The target was a sorting nexin/Vps5-like C-terminal domain-containing protein from Mandibulata, possibly just one domain of it.

Target sequence: MEKASKAIRRSGVRLKSLGGGHTDLNLIISELKDVRQAAKAFMQAQSTAAQDMLKWSGSDDNRAVQDIISQLAELNCLWTEVQKEFTESLKDYKYQFEIILEGEKHVDQARNHLIACEQRENKF

Starting minibinder sequence: MTKEERFEKNLKKVEKLAEEIENGNLSLEEVIKKALEIGALLWAMSVDNPEEAIELYKDLLWGVAEALVKQVKEEQQ

A model of the two together, with the target as the first chain:
């Protein structure tokens, strides 16, 4: 009984801290959105620069120049595929945090309902 | 740490890597590895300031391309 009561009181302190955590979760979700948007913009710039570079190298009759620039563009494409996989995984993490935030809202709604019920009972 | 402070810290790392490429007698493989490290840093920095990070990336890529072309043409002489 005493150990369980102490653990419950400690959990209540953590829940109070997590009550401020709605703001922190919203900040994390917003950051993940910003990271995904920045990553997409960066990958688009990578693709555009690689295409511009290939066009630039094609105007040079030197085959060795064309070959080395094509290798550079190919490495850029491989790197972009890794970035795409990472960016896609952030969507899954953002979804998991959104689920947690919704669950915390549900717990808060239930708590507020209990408080309202208690106040009504005490009035009488 | 602010977004500006984080961006500047990473920018110093990019600048150091760029100096190693410019001043070092590096093999092609070593240059490409360091350029990829710079690319990864610029990608991370795009969270803090996307427009500036993209501009730096373009400068990096074109700088590497021009250096490779110069090296290829010198080896042909």
């Amino acid at each position: 009984m005493e150990k369980a009561s102490k653990a419950i009181r400690r959990s209540g302190v953590r829940l109070k801290s997590l009550g401020g955590g709605h703001t922190d979760l919203n900040l994390i979700i917003s950051e993940l959105k910003d990271v995904r948007q920045a990553a997409k913009a960066f990958m688009q710039a990578q693709s555009t620069a690689a295409q511009d570079m290939l066009k630039w190298s094609g105007s040079d009759d030197n085959r060795a120049v064309q070959d080395i620039i094509s290798q550079l563009a190919e490495l850029n494409c491989l790197w972009t595929e890794v970035q795409k996989e990472f960016t896609e995984s952030l969507k899954d993490y953002k979804y998991q945090f959104e689920i947690i935030l919704e669950g915390e809202k549900h717990v808060d709604q239930a708590r507020n309902h209990l408080i309202a019920c208690e106040q009504r009972e005490n009035k009488f | 740490m602010t977004k500006e402070e984080r961006f500047e810290k990473n920018l110093k790392k990019v600048e150091k890597l760029a100096e190693e490429i410019e001043n070092g007698n590096l093999s092609l493989e070593e240059v490409i590895k360091k350029a990829l490290e710079i690319g990864a840093l610029l990608w991370a920095m795009s969270v803090d300031n996307p427009e500036e990070a993209i501009e730096l990336y373009k400068d990096l890529l074109w700088g590497v391309a021009e250096a490779l072309v110069k090296q290829v043409k010198e080896e042909q002489q």

All structures and binding changes described here were predicted by computation, and none was measured.

## Mutant 1: A65F

The A65F mutant was predicted to engage the target far less strongly than the parent sequence did. Binder Ala65, in helix 3, had rested against target Met53. With phenylalanine there, no reliable complex emerged, suggesting that the ring was too large for the space.

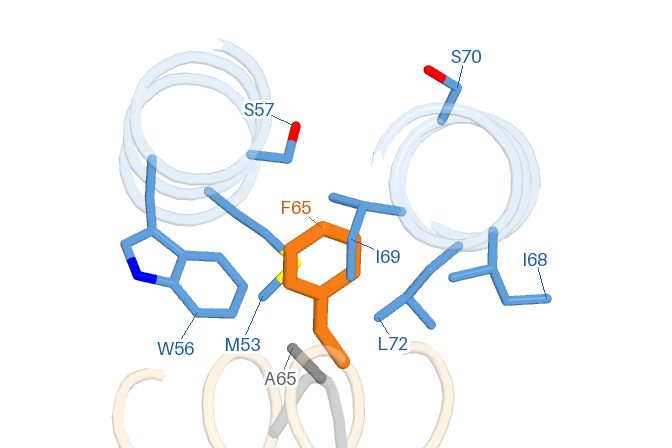
A65F laid onto the parent's pose near target Met53, Trp56, Ile69 and Leu72, with the old side chain gray, the new one orange and target residues blue. Each close-up shows one of several predicted models, with close polar atoms joined by dashes; the text counts only contacts that most of the models share.

## Mutant 2: V64F+Q76Y

Against the parent sequence, V64F+Q76Y ranked lower for predicted binding. In helix 3, binder Val64 had touched target Leu72, and binder Gln76 had hydrogen-bonded to target loop residue Asn62. The mutant's placement was uncertain, and either aromatic ring could have disturbed the fit.

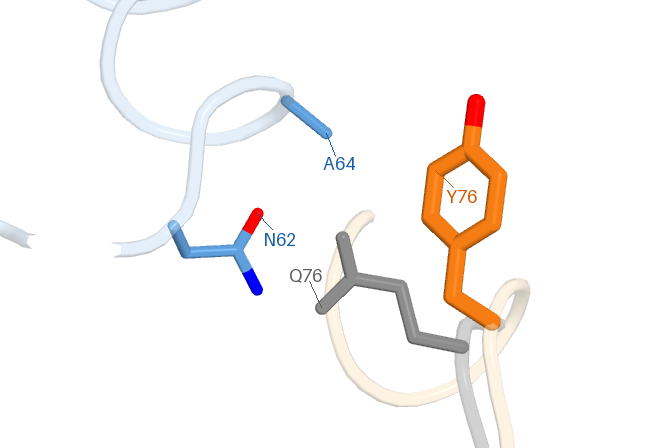
Q76Y beside target Asn62 and Ala64.

## Mutant 3: W43Q+V72F

For W43Q+V72F, the computed verdict was a large loss. Binder Trp43, in helix 2, had lain against target Ala39, Phe42, Gln83 and Phe86, while binder Val72, in helix 3, met target Ala64 and Ile68. No dependable pose was found. Removing a broad ring from a largely nonpolar patch and crowding a valine site were both plausible causes.

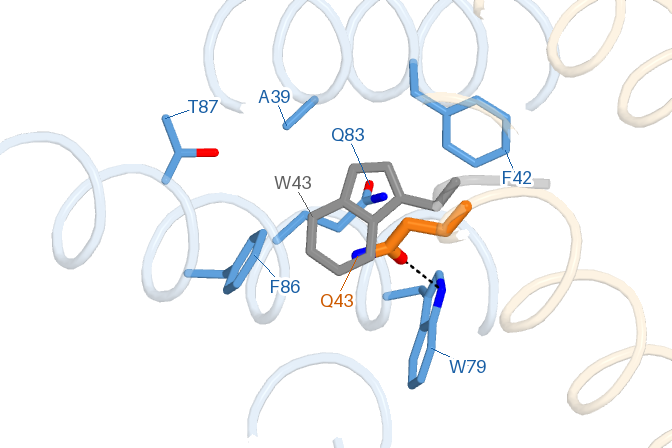
W43Q among target Ala39, Phe42, Trp79, Gln83 and Phe86.

## Mutant 4: A53H+L68V

A53H+L68V was probably a much worse binder, according to the prediction. In helix 3, binder Ala53 had only grazed target Phe42, and binder Leu68 had leaned on target Ile68. The mutant could not be placed with confidence. Histidine added polar bulk and valine shortened a hydrophobic side chain, but their effects could not be separated.

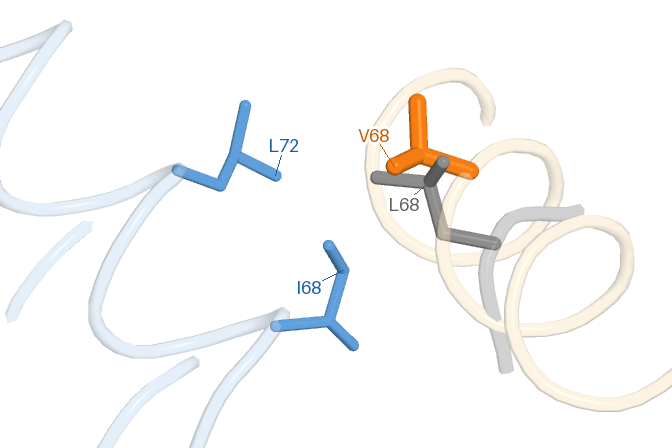
L68V laid onto the parent's pose, with target Ile68 and Leu72.

## Mutant 5: L11R

The L11R mutant was predicted to bind more strongly than the parent sequence. Binder position 11, in helix 1, had no consistent contact with the target as either leucine or arginine. Elsewhere, binder Leu61 lost its packing on target Ala49, as did binder Ala65 on target Met53, so the contacts did not explain the gain. L11R was carried forward into the parent sequence.

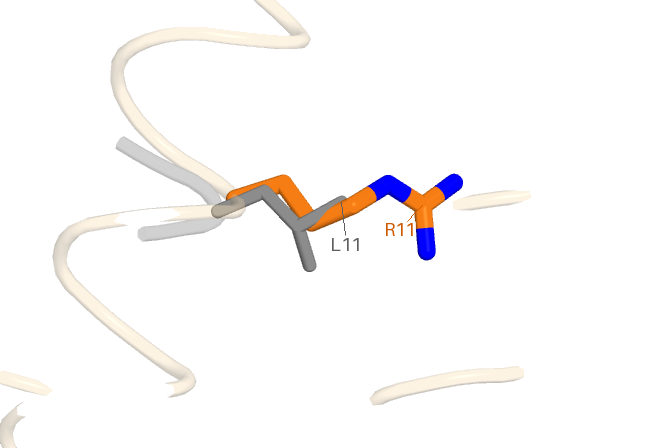
L11R, with no target residue near enough to be drawn.

## Mutant 6: A35V+A65V

Compared with the new parent sequence, A35V+A65V ranked far lower for predicted binding. Binder Ala35, in helix 2, had made no lasting target contact, while binder Ala65 sat just within reach of target Met53, Trp56, Ile69 and Leu72. The mutant had no trustworthy pose. Crowding at position 65 would agree with A65F, although A35V may have contributed.

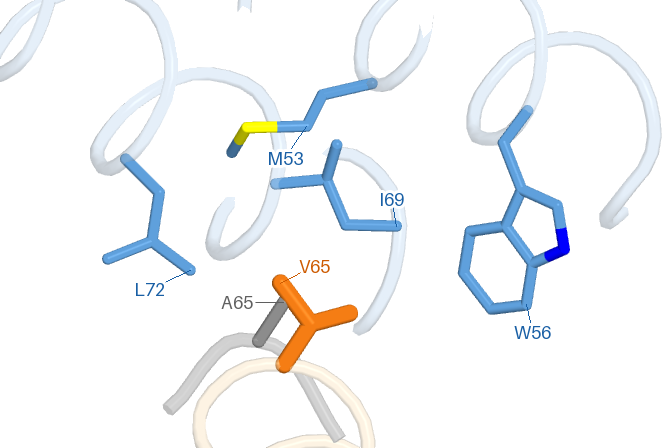
A65V facing target Met53, Trp56, Ile69 and Leu72.

## Mutant 7: I54V+Y57E

The prediction for I54V+Y57E was a large loss. In helix 3, binder Ile54 had covered target Ala41, Phe42 and Ala45. Binder Tyr57 had packed against target Phe42 and Gln46 and hydrogen-bonded to target Asn76. No reliable complex was modelled. Valine offered less hydrophobic surface, and glutamate may have been costly to bury beside an aromatic ring.

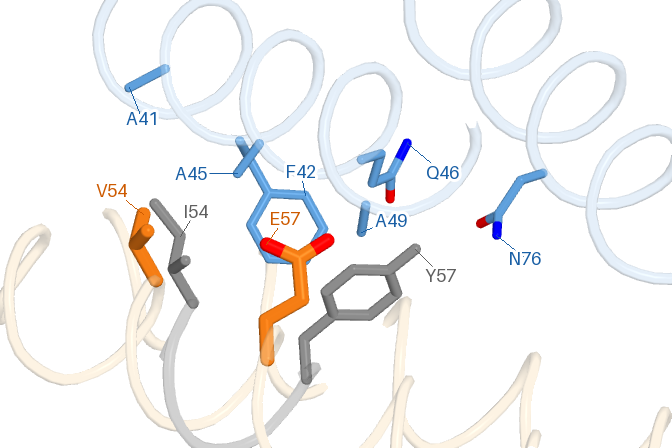
I54V+Y57E with target Ala41, Phe42, Ala45, Gln46 and Asn76.

## Mutant 8: L36I+A65N

L36I+A65N was expected to be a much poorer binder. Binder Leu36, in helix 2, had contacted target Trp79, and the mutant's pose was unresolved. Asparagine brought a larger, polar group to binder position 65, where alanine had brushed the hydrophobic patch around target Met53. That looked like a poor match, though the changed branching at binder position 36 could also have mattered.

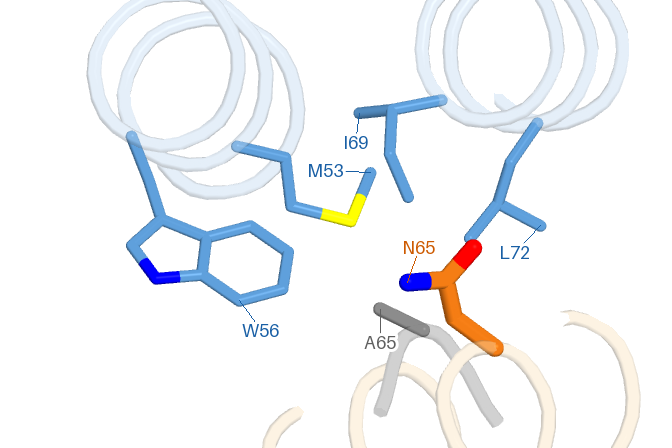
A65N laid onto the parent's pose, near target Met53, Trp56, Ile69 and Leu72.

## Mutant 9: L36R+V69A

In the model, L36R+V69A engaged the target much more weakly than the parent sequence did. Binder Leu36 had met target Trp79, and binder Val69, in helix 3, had nestled against target Trp56, Val65 and Ile69. No convincing pose remained. Both edits gave up hydrophobic character at a contact, one by adding charge and the other by shrinking, so either could have been responsible.

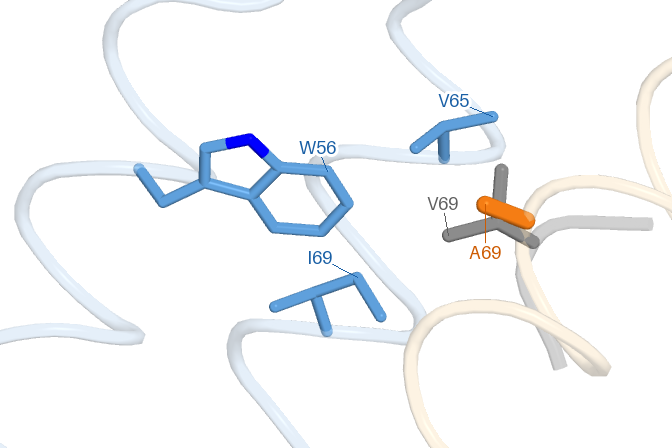
V69A with target Trp56, Val65 and Ile69.

## Mutant 10: I32A

Set against the parent sequence, I32A ranked lower for predicted binding. Neither isoleucine nor alanine at this helix 2 position of the binder touched the target consistently, so the contacts gave no explanation. Isoleucine may have helped hold the binder's own helices together.

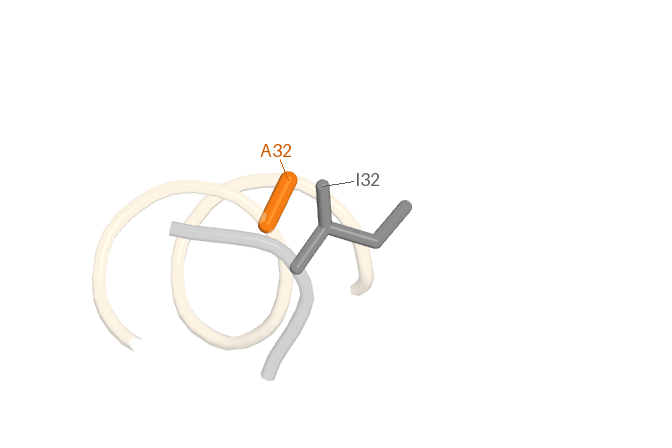
I32A, with the old binder laid onto the new pose and no target residue close enough to be drawn.

## Mutant 11: S46K+Y57N

For S46K+Y57N, the computed verdict was a gain. In helix 2, binder Ser46 had touched only target Phe42, whereas lysine also reached target Ala38 and Ala39, presumably using the nonpolar stem of its side chain. Binder Asn57 kept tyrosine's contact with target Phe42 but hydrogen-bonded to target Gln46 instead of Asn76.

Elsewhere, binder Trp43 picked up target Met43, binder Ala65 regained target Met53, and binder Leu61 lost target Leu72. Neither edit could be credited alone, and both entered the parent sequence.

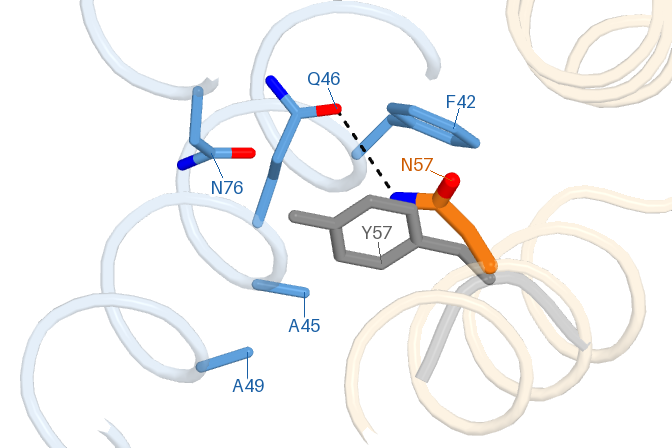
Y57N with target Phe42, Gln46 and Asn76.

## Mutant 12: L42I

L42I was probably a far worse binder, going by the prediction. Binder residue 42, in helix 2, packed against target Phe42 both before and after the edit. However, binder Trp43 lost target Trp79, which binder Ala40 now touched, and binder Asn57 lost its hydrogen bond to target Gln46. Isoleucine branches closer to the backbone than leucine does, which may have shifted the surrounding packing.

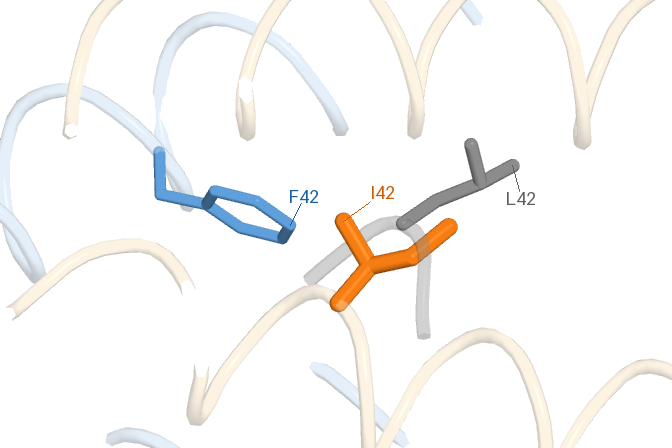
L42I beside target Phe42.

## Mutant 13: W43L

The W43L mutant was predicted to hold the target far less strongly than the parent sequence did. Binder Trp43 had by now spanned target Ala39, Phe42, Met43, Trp79, Gln83 and Phe86, and leucine gave no dependable pose. This edit came alone, so it suggested that hydrophobicity was not enough and that the site needed the breadth of the tryptophan ring.

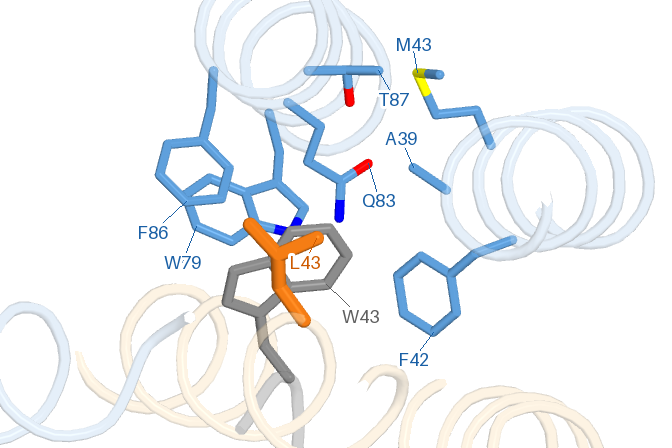
W43L among target Ala39, Phe42, Met43, Trp79, Gln83 and Phe86.

## Mutant 14: A65L

Relative to the parent sequence, A65L ranked far lower for predicted binding. Binder Ala65 had packed against target Met53, and the leucine mutant could not be placed reliably. Leucine suited the nonpolar surroundings chemically, so size was the likelier problem, as with phenylalanine. The binder and target helices apparently approached too closely here for a large side chain.

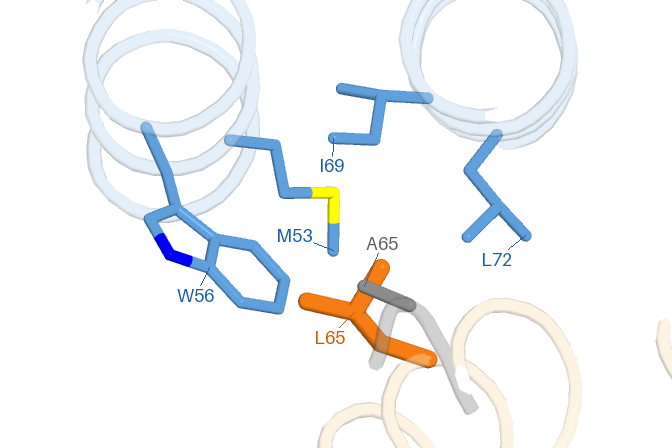
A65L facing target Met53, Trp56, Ile69 and Leu72.

## Mutant 15: K33E+A35Y

The computed result for K33E+A35Y was a gain. Binder position 33, in helix 2, made no regular target contact with either charge. Binder Tyr35 reached a surface that alanine had not, laying its ring against target Leu72 and Leu75 and hydrogen-bonding to target Asn76, the former partner of binder Tyr57.

Binder Ala53 also gained packing on target Phe42, and binder Leu61 on target Ala49 and Ala50. The contacts pointed toward the tyrosine, but it was not tested alone. Both edits were carried into the parent sequence.

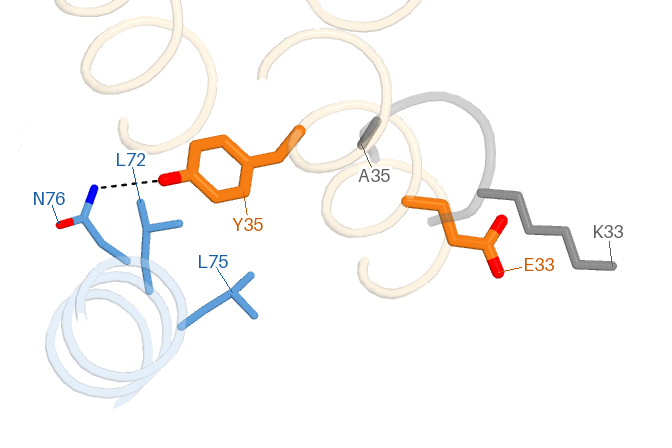
K33E+A35Y with target Leu72, Leu75 and Asn76.

## Mutant 16: E33A+W43F

E33A+W43F was modelled as a much worse binder. Binder position 33 still had no regular target contact. Binder Phe43 kept target Ala39, Phe42, Gln83 and Phe86 but lost Met43 and Trp79. New contacts from binder Leu28 to target Ile68 and from binder Ala40 to target Trp79 evidently did not compensate. The smaller ring probably covered too little of the patch, although E33A could have played a part.

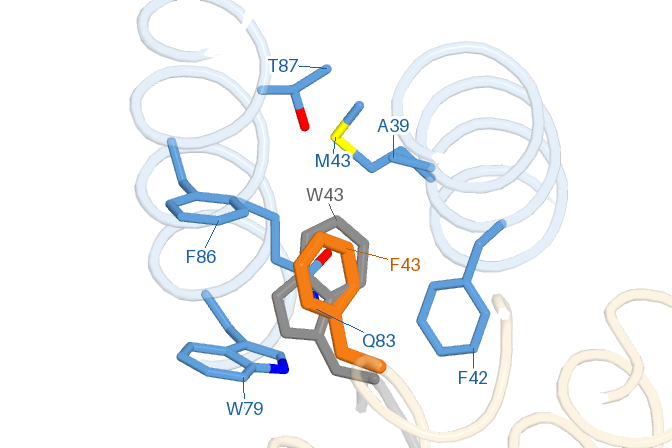
W43F among target Ala39, Phe42, Met43, Trp79, Gln83 and Phe86.

## Mutant 17: Y35I+K46F

The Y35I+K46F mutant was expected to engage the target far less strongly than the parent sequence did. Binder Ile35 retained target Leu75 but lost Leu72 and the hydrogen bond to Asn76. Binder Phe46 met the same target residues as lysine had: Ala38, Ala39 and Phe42.

Nearby, binder Leu42 and Trp43 both lost target Phe42, and Trp43 also lost target Ala39, hinting that the new ring displaced its neighbors. Binder Leu28 and Glu66 gained target Ile68 and Trp56, respectively. Either edit could have driven the decline.

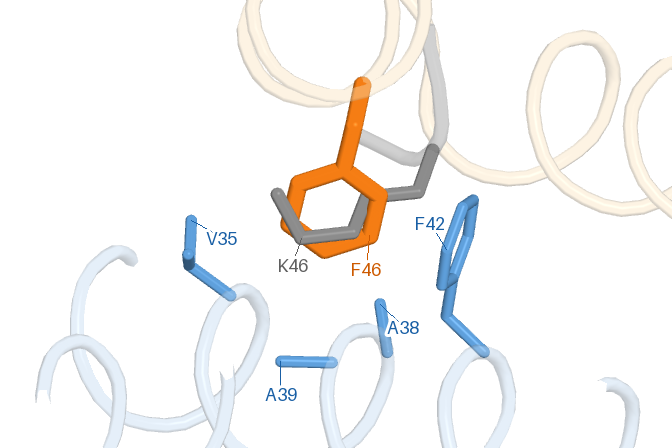
K46F with target Val35, Ala38, Ala39 and Phe42.

## Mutant 18: K58M+K73R

Measured only by prediction, K58M+K73R ranked far below the parent sequence for binding. In helix 3, binder Lys58 had skimmed target Ala49, whereas methionine packed against target Ala45, Gln46 and Ala49. Binder Arg73 traded lysine's contact with target Val65 for a salt bridge to target Asp60.

Meanwhile, binder Ala53, Ile54 and Leu61 lost target Phe42, Ala45 and Ala50, respectively. The attractive new contacts may have come at the expense of the helix's overall fit.

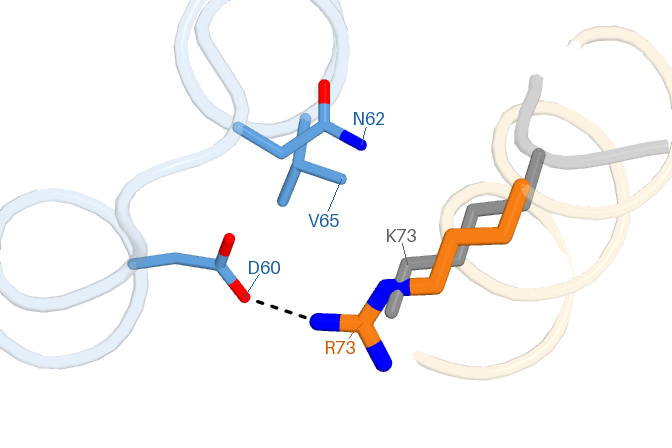
K73R near target Asp60, Asn62 and Val65.

## Mutant 19: Y35A+W43Q

For Y35A+W43Q, the predicted verdict was a large loss. Binder Ala35 kept none of tyrosine's contacts with target Leu72, Leu75 and Asn76. Binder Gln43 still touched target Phe42, Trp79 and Gln83, and hydrogen-bonded to Gln83, but lost Ala39, Met43 and Phe86.

Binder Ala53 and Ile54 also lost target Phe42 and Ala45, respectively, and the hydrogen bond from binder Asn57 to target Gln46 disappeared. The new polar contact apparently could not make up for removing both aromatic rings.

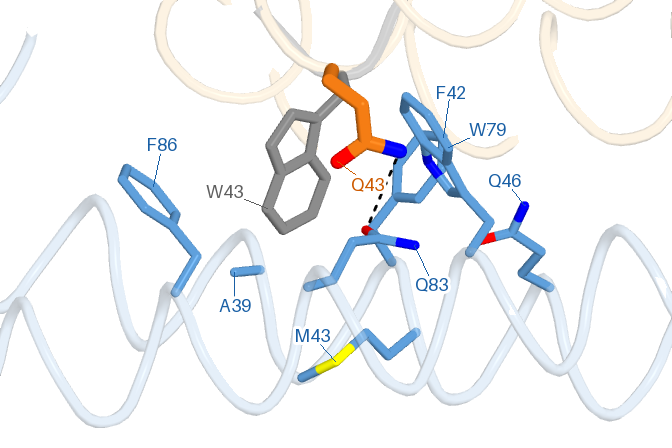
W43Q among target Ala39, Phe42, Met43, Trp79, Gln83 and Phe86.

## The best design

The best design overall was mutant 15, carrying L11R+K33E+A35Y+S46K+Y57N. It ranked far above the starting design for predicted binding, and its interface was modelled with confidence.

Final sequence: MTKEERFEKNRKKVEKLAEEIENGNLSLEEVIEKYLEIGALLWAMKVDNPEEAIELNKDLLWGVAEALVKQVKEEQQ

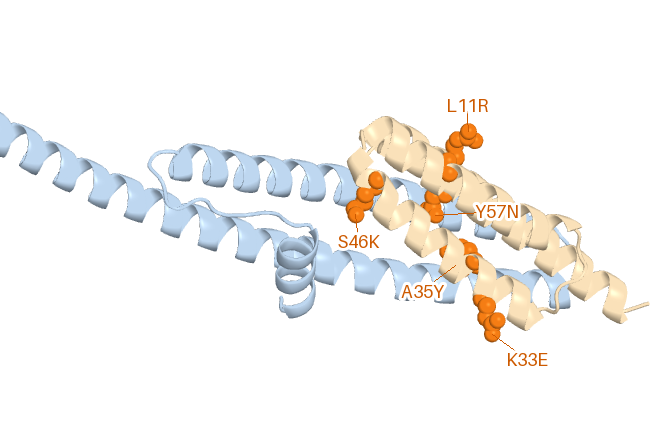
The final complex, with the target pale blue, the binder pale orange and the side chains that differ from the start as orange spheres.

## What the target wanted from a binder

The predictions favored broad, mostly hydrophobic packing from binder helices 2 and 3 against the target's helices. In helix 2, they favored tryptophan at position 43, covering the patch around target Phe42, Trp79 and Phe86, with leucine beside it at 42. Tyrosine at binder position 35 combined packing on target Leu72 and Leu75 with a hydrogen bond to Asn76. Binder Lys46 and Asn57 were favored as a pair, both touching target Phe42, with the asparagine bonding to target Gln46.

In helix 3, the predictions favored a small alanine at binder position 65, facing target Met53. Binder Ile54, Leu61, Trp62, Val64, Leu68, Val69 and Val72 formed a hydrophobic strip reaching from target Phe42 past Trp56 to Ile68, and binder Gln76 hydrogen-bonded to target Asn62. These residues were changed only in paired edits or not at all, so their individual importance was less certain. Away from the interface, arginine at binder position 11 and isoleucine at 32 were preferred for reasons the contacts did not reveal.

The clearest things to avoid, on these predictions, were enlarging binder Ala65, replacing binder Trp43 with anything smaller, and swapping binder Leu42 for isoleucine. A new salt bridge or hydrogen bond was also no assurance of better predicted binding when the surrounding packing was lost.